The binder covered a small surface of its target, an antibiotic biosynthesis monooxygenase family protein from Marinobacterium. There, a positively charged helix end ran into a methionine-bearing loop with backbone open to hydrogen bonding, beside a short stretch from near the start of the chain. No experiment stands behind the structures or binding outcomes described here; all are predictions.

Target sequence: MYARHLTFRSTPDNRPEIEAFAGEVYAFFQTLDGFVSVVFGVSEDETEYGSFSLWDTREAAENAGRRAGEEIATRHKRVMMTKAEVKYFEAFSPAQLNRRD

Starting sequence of the 88-residue minibinder: PSKEEIEDMLGEANSELVDLLEDPEISEEDKEALQRLRAFLHKILAKGDKEAMKKGIKIAEEKIKNMGPKVAKKLRKFLAAMYLLANQ

The two are predicted to dock like this:
């Protein structure tokens, strides 16, 4: 499994639009093969926003980022004070998190 | 232009301003001034108040006079889209 971490800077006043943007991204991710989960976050001063998403493969994570950038982020480009920074992590978990009954 | 077309213009103009932050020809002082002005404009846009937008555009046009021509050109593109939004 692979995690995709995306961050960008914005403003506190943009938070309602960024939360709506995150909702659109979540709905889109749910339609994609290999999607596992996502958490969206904001810094304490509300100037940095981001997501941490989990995918079955790196290729699924990369495809999701490309598709969301092209199909959803276009409407929300105006909230970005900086470029998005993207990092990929090979996911690992304690045995307790990977157990399914 | 439709509201969707204006929003697209605003997004494109914003992306061009973000690109300036990585431009080595732009001084760090000018990048900081750019970001302060953008924070002001983003705040106004988030409120959606058309009269505040018109006032903010006038303020920004005065500040642009003290900026380099490359930054000023991209900011004017952003302000043009913002003006269209304010007059819908």
């Amino acid at each position: 499994m692979y995690a995709r971490h995306l961050t960008f800077r914005s403003t506190p006043d943009n938070r309602p639009e960024i939360e709506a943007f995150a909702g659109e991204v979540y709905a889109f991710f749910q339609t994609l093969d290999g999607f596992v989960s996502v958490v969206f976050g904001v810094s304490e001063d509300e100037t940095e926003y981001g997501s941490f998403s989990l995918w079955d493969t790196r290729e699924a994570a990369e495809n999701a980022g490309r598709r969301a950038g092209e199909e959803i982020a276009t409407r929300h480009k105006r909230v970005m004070m900086t470029k998005a920074e993207v990092k990929y992590f090979e996911a690992f978990s304690p045995a307790q998190l990977n157990r399914r009954d | 232009p439709s509201k969707e077309e204006i929003e697209d213009m605003l997004g494109e103009a914003n992306s061009e301003l973000v690109d300036l932050l990585e431009d080595p020809e732009i001084s760090e002082e000018d990048k900081e001034a750019l970001q302060r002005l953008r924070a002001f404009l983003h705040k106004i846009l988030a409120k959606g108040d058309k009269e505040a937008m018109k006032k903010g555009i006038k303020i920004a046009e005065e500040k642009i006079k003290n900026m380099g021509p490359k930054v000023a050109k991209k900011l004017r593109k952003f302000l043009a889209a913002m003006y269209l939004l304010a007059n819908q």

On the binder's first helix, Glu7 and Leu10 met target Arg78, while Asn14 hydrogen-bonded to the backbone of target Lys77 and Met80. Farther along, Val18, Leu21 and Glu22 covered target Thr82 and Lys83. On the second helix, Gln35 and Arg38 bonded to the loop's backbone, His42 reached the target's own Asn14, and Lys43 and Ala46 rested against target Asp13. Each mutant was made from the best binder so far, called the template.

When the binder underwent S15D and A39I, its complex with the target was predicted to form more readily. Ser15, on the first helix, had only grazed target Lys77, whereas Asp15 lay against it and formed a salt bridge. On the second helix, Ile39 made as little contact with target Met81 as alanine had. The charge pair seemed the likelier cause, although neither replacement was tested alone. This mutant became the template.

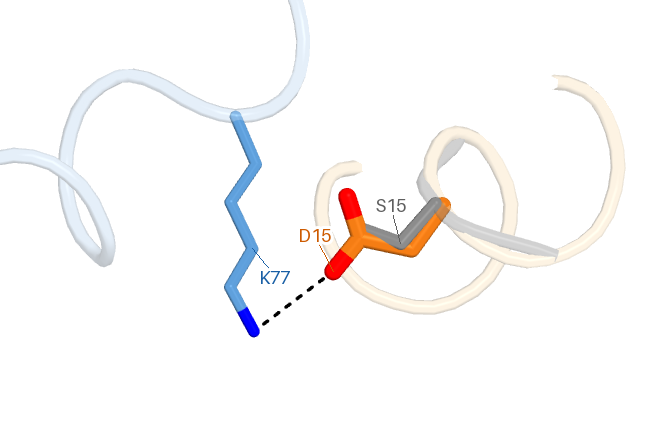
S15D beside target Lys77, with the old side chain in gray, the new one in orange and the target in blue. These views use one predicted model apiece and draw its polar contacts as dashes; the description keeps to bonds found in a majority of the models.

Under L10F, E22F and A46F, predicted affinity fell steeply. In the template, Leu10 had brushed target Arg78, Glu22 had paired with target Lys83, and Ala46 had sat against target Asp13. The mutant could not be placed reliably, so its contacts were unknown. Phenylalanine cannot form a salt bridge and needs far more room than alanine, and either difference might have contributed.

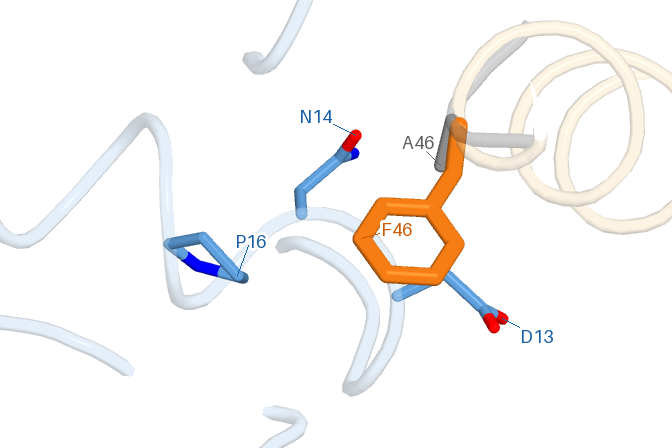
A46F, laid onto the template's pose, with target Asp13, Asn14 and Pro16.

The D19W, R38V and L85M replacements greatly reduced computed affinity. Asp19 on the first helix and Leu85 on the fourth had made only glancing contact with target Lys83 and Arg78, respectively. Arg38, however, had hydrogen-bonded to the backbone of target Met80 and Met81. No dependable structure of the complex emerged, but valine's short, nonpolar side chain cannot supply such bonds, which made R38V the chief suspect.

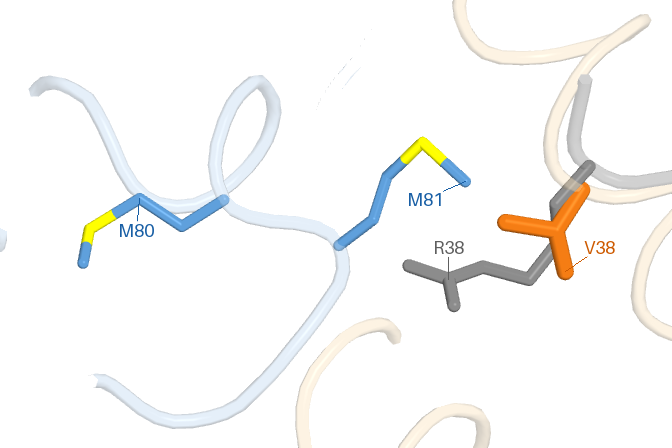
R38V with target Met80 and Met81.

The modelling suggested that D8M had little effect on recognition of the target. Asp8, on the first helix, had no consistent partner, while the longer methionine reached target Thr74 and settled against it. A flexible side chain at the rim of an interface may gain too little from such a contact to matter. The template was retained.

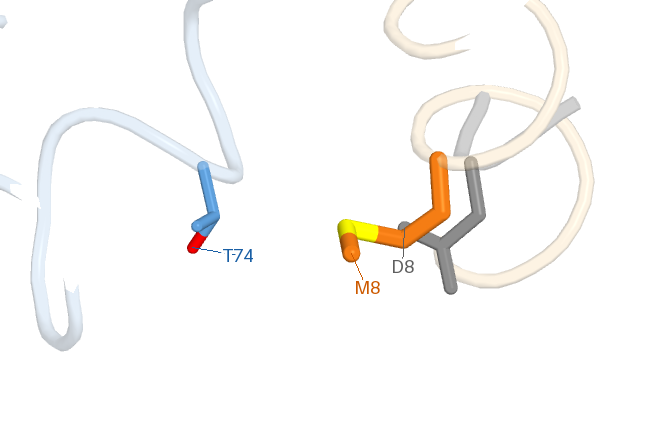
D8M with target Thr74.

When D8M was combined with L45I and F78Y, the complex was expected to form more readily. On the second helix, Ile45 pressed against target Arg78, which leucine had scarcely reached. Met8 only skimmed target Thr74, and binder position 78, on the fourth helix, had no lasting target contact with either ring. Binder Glu7 lost its salt bridge to target Arg78. Closer packing against that arginine might have outweighed the loss, but no replacement could be credited individually. All three entered the template.

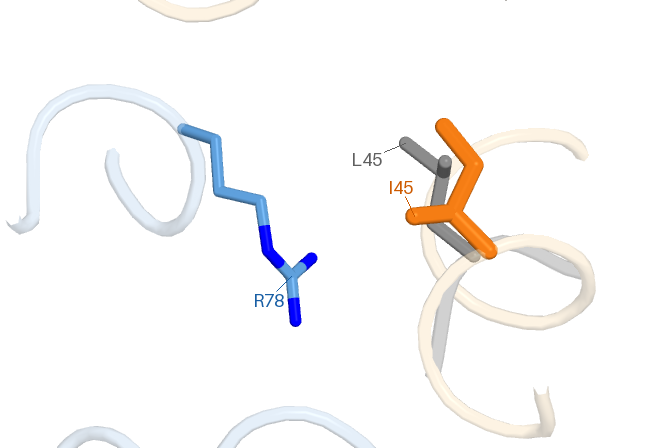
L45I with target Arg78.

Under D15E, modelled affinity went down. Glutamate kept both the packing and the salt bridge that Asp15 had made with target Lys77, so the contacts did not explain the decline. Possibly the shorter aspartate held the same charge in place at a smaller cost in flexibility. Asp15 stayed.

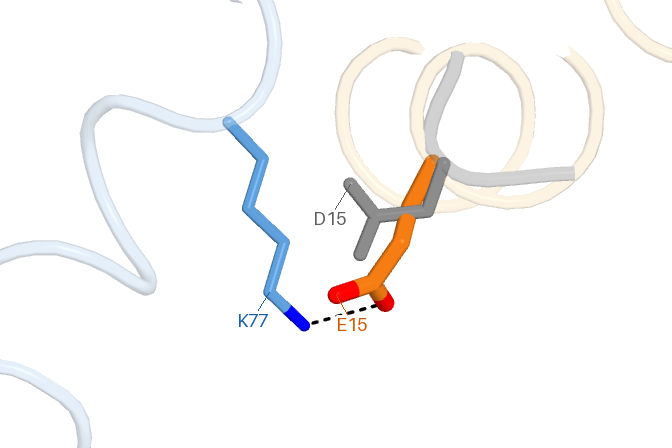
D15E with target Lys77.

The E7S, D15A and E22D replacements, all on the first helix, sharply reduced predicted affinity. Position 7 exchanged a faint contact with target Arg78 for one with Arg75. Ala15 gave up the salt bridge to target Lys77, and Asp22 kept its bridge to target Lys83 but no longer lay against that side chain. Binder Met8 gained packing against target Thr74. A looser hold on the lysines, with less negative charge facing a positive surface, plausibly explained the result.

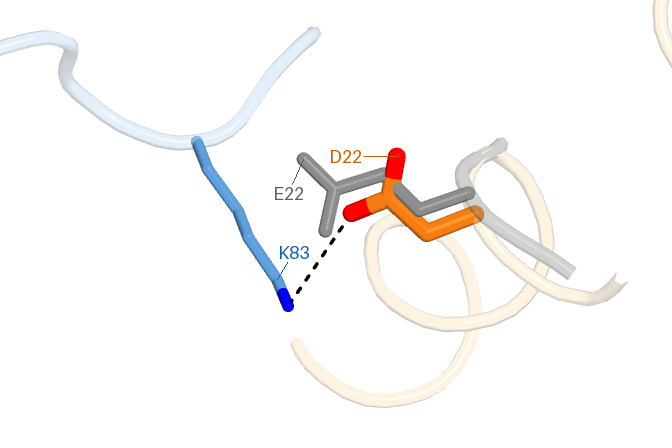
E22D with target Lys83.

The calculations suggested that N14Y and Q35Y severely hindered recognition of the target. Binder Asn14 had bonded to the backbone of target Lys77 and Met80, and binder Gln35 to that of Met81. With tyrosines there, no trustworthy binding arrangement was found. Hydrogen bonds to a backbone demand the proper distance and angle, and bulky rings probably could not reproduce the geometry of these amides, although their separate effects remained unknown.

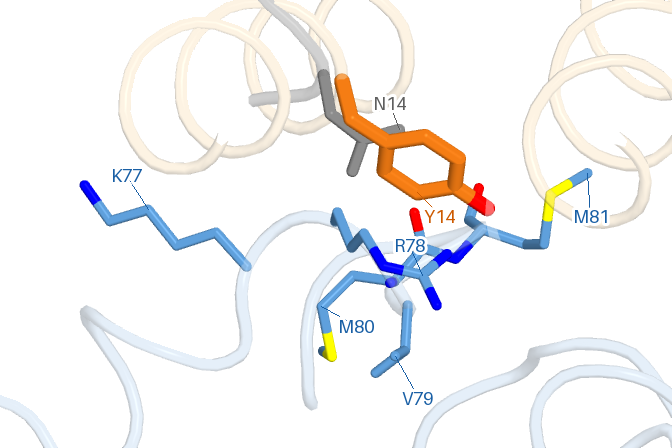
N14Y, superimposed on the template's pose, with target Lys77, Arg78, Val79, Met80 and Met81.

With D15E, R38H and I39E, the complex was predicted to form much less readily, and its geometry was uncertain. D15E, facing target Lys77, had already been unfavorable alone. Histidine probably lacked the reach for Arg38's bonds to the backbone of target Met80 and Met81, while Glu39 put a charge where isoleucine had lightly touched the nonpolar Met81. Any of these might have played a part.

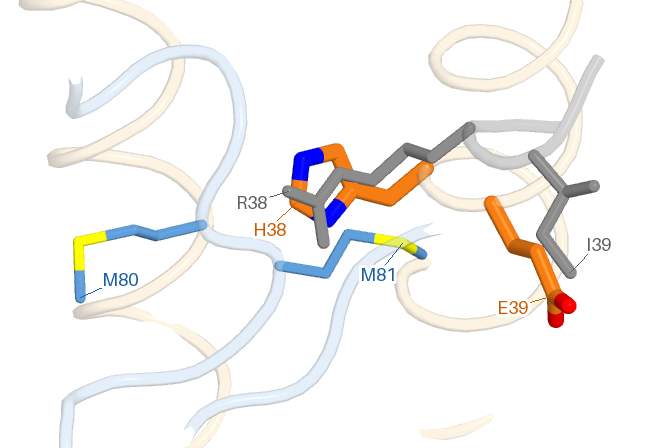
R38H and I39E with target Met80 and Met81.

Under L21F, Q35M and R38N, computed affinity dropped a long way. All three positions had faced the target loop, with Leu21 against Thr82, Gln35 bonded to the Met81 backbone, and Arg38 to that of Met80 and Met81. The mutant gave no reliable complex to inspect. Methionine's side chain donates no hydrogen bond, asparagine is much shorter than arginine, and phenylalanine is bulkier than leucine, so the fit to the loop presumably suffered.

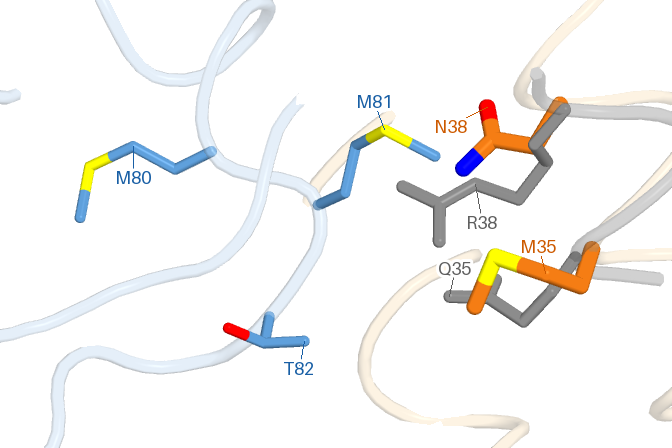
R38N and Q35M with target Met80, Met81 and Thr82.

The G11S replacement greatly reduced expected affinity. Gly11, on the first helix, had just touched target Lys77 and Arg78. Serine brushed these and also target Thr74 and Arg75, without forming any firm interaction. Such light contacts did not by themselves account for so large a loss. One reading was that glycine, having no side chain, let the binder and target helices approach in a way that even serine disturbed.

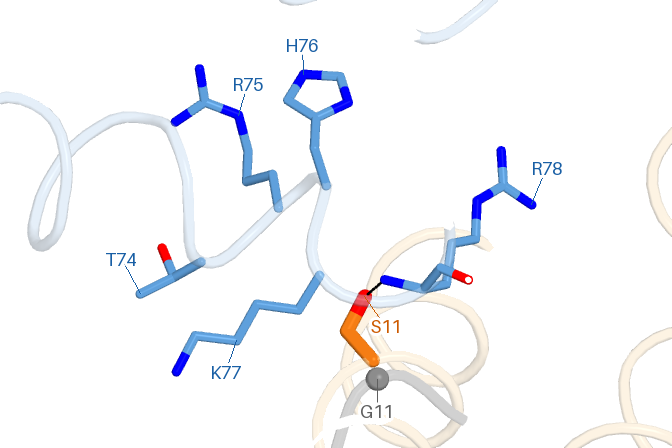
G11S with target Thr74, Arg75, His76, Lys77 and Arg78.

The modelling indicated that E22K, H42Y and A46S strongly hindered recognition, leaving the binder's placement unresolved. Lys22 put a positive charge where glutamate had paired with target Lys83. Tyr42 enlarged a residue that had bonded to target Asn14 and nestled against Val79 and Met81, and Ser46 added a hydroxyl where alanine had met target Asp13. Repulsion and crowding were both reasonable explanations, but this mutant could not separate them.

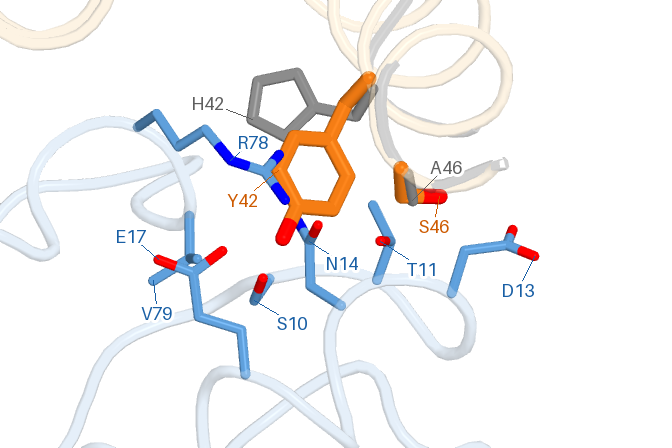
H42Y and A46S, laid onto the template's pose, with target residues including Thr11, Asp13, Asn14, Arg78 and Val79.

When the binder underwent I45Y, the complex was predicted to form more readily. Tyr45 lay against target Arg78, as isoleucine had. Elsewhere, binder Val18 gained contact with target Met80, and binder His42 with target Thr11. An aromatic ring offers a broad, electron-rich face to arginine's flat, positive end, so the benefit might have come from that pairing, from a small resettling of the interface, or both. Tyr45 was carried into the template.

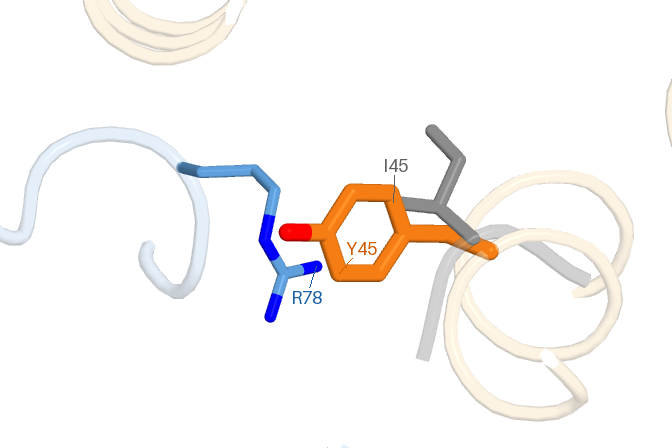
I45Y with target Arg78.

Under K74R, predicted affinity held roughly steady. Neither lysine nor arginine at this position on the binder's fourth helix made persistent contact with the target, and the charge was conserved. Binder Val18 lost its contact with target Met80, which suggested that this contact mattered little by itself. The template kept Lys74.

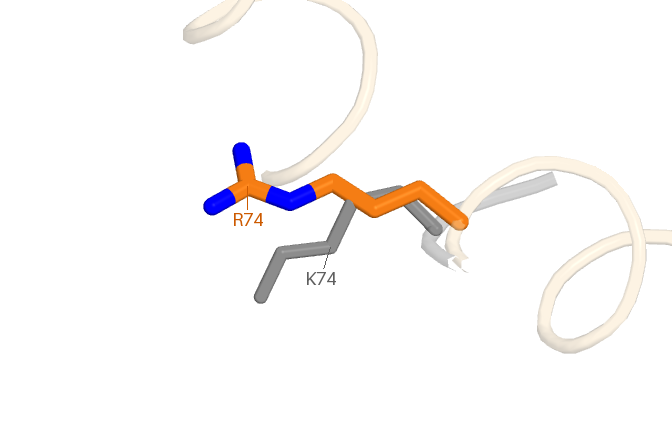
K74R, with no target residue near enough to be drawn.

The R38Q replacement severely reduced modelled affinity. Glutamine lost arginine's hydrogen bonds to the backbone of target Met80 and Met81 and only grazed Met81. Binder Gln35 also lost its backbone bond, and Leu21 its packing against target Thr82. Binder Val18 shifted from target Met80 to Met81, and binder Ile39 and Glu12 gained packing against Met81 and Lys77, respectively, without making up the difference. This mutant isolated position 38, and implied that arginine's long reach and hydrogen-bond donors helped seat the whole loop. That fitted the earlier mutants carrying valine, histidine or asparagine there.

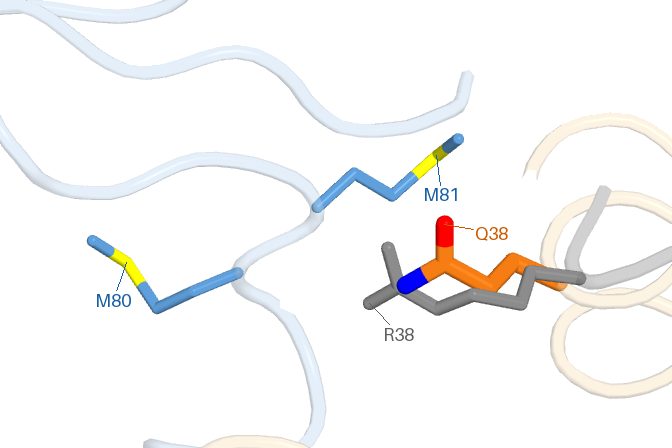
R38Q with target Met80 and Met81.

The calculations suggested that G11E and Y45F greatly hindered recognition of the target. Unlike glycine, Glu11 pressed against target Lys77 and Arg78 and bonded to their backbone, while Phe45 kept tyrosine's contact with Arg78. However, the template's salt bridges from Glu12 to target Lys77 and from Asp19 to target Lys83 disappeared, as did Val18's contact with target Met80. A side chain at position 11 might have displaced the first helix, in keeping with G11S, though losing the Tyr45 hydroxyl could also have mattered.

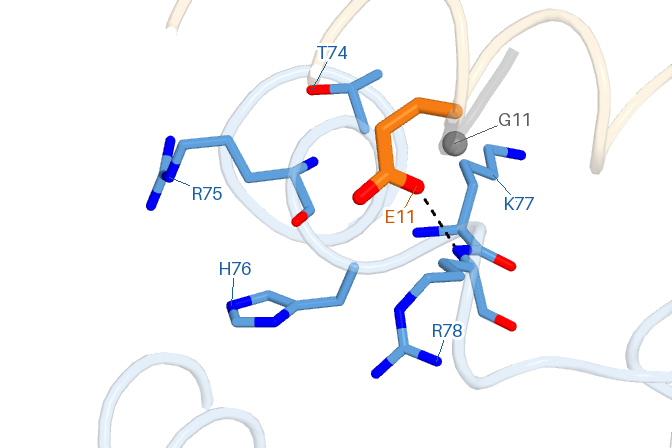
G11E with target Thr74, Arg75, His76, Lys77 and Arg78.

The best design overall was the template established by I45Y. Relative to the start it carried D8M, S15D, A39I, L45Y and F78Y, and it was predicted to bind far better, with a confidently modelled interface.

Final sequence: PSKEEIEMMLGEANDELVDLLEDPEISEEDKEALQRLRIFLHKIYAKGDKEAMKKGIKIAEEKIKNMGPKVAKKLRKYLAAMYLLANQ

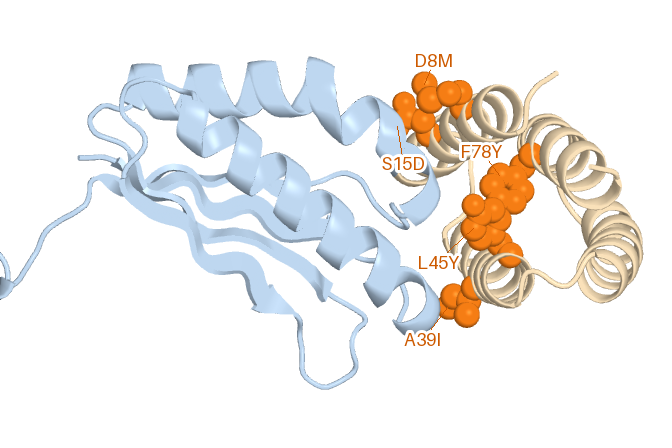
The whole final complex, with the target in pale blue, the binder in pale orange and the side chains that differ from the start as orange spheres.

Taken together, the predictions favored a binder that hydrogen-bonded to the target backbone at Lys77, Met80 and Met81. The clearest requirement there was binder Arg38, with the amides of Asn14 and Gln35 supported only by combined replacements. They also favored acidic side chains opposite the target's lysines: Glu12 and Asp15 facing Lys77, with aspartate preferred to glutamate at position 15, and Asp19 and Glu22 facing Lys83. Tyrosine at binder position 45 suited target Arg78, and glycine was preferred at position 11. Nonpolar Leu10, Val18 and Leu21, together with His42, Lys43 and the small Ala46, completed the binder's contact surface.

The predictions argued against shortening Arg38 or adding a side chain at position 11. Less directly, they argued against removing or reversing the acidic charges that faced the lysines, and against putting bulky rings in place of the binder's hydrogen-bonding residues. What they favored was a close fit that preserved the backbone bonds and salt bridges, even over alternatives that offered new contacts.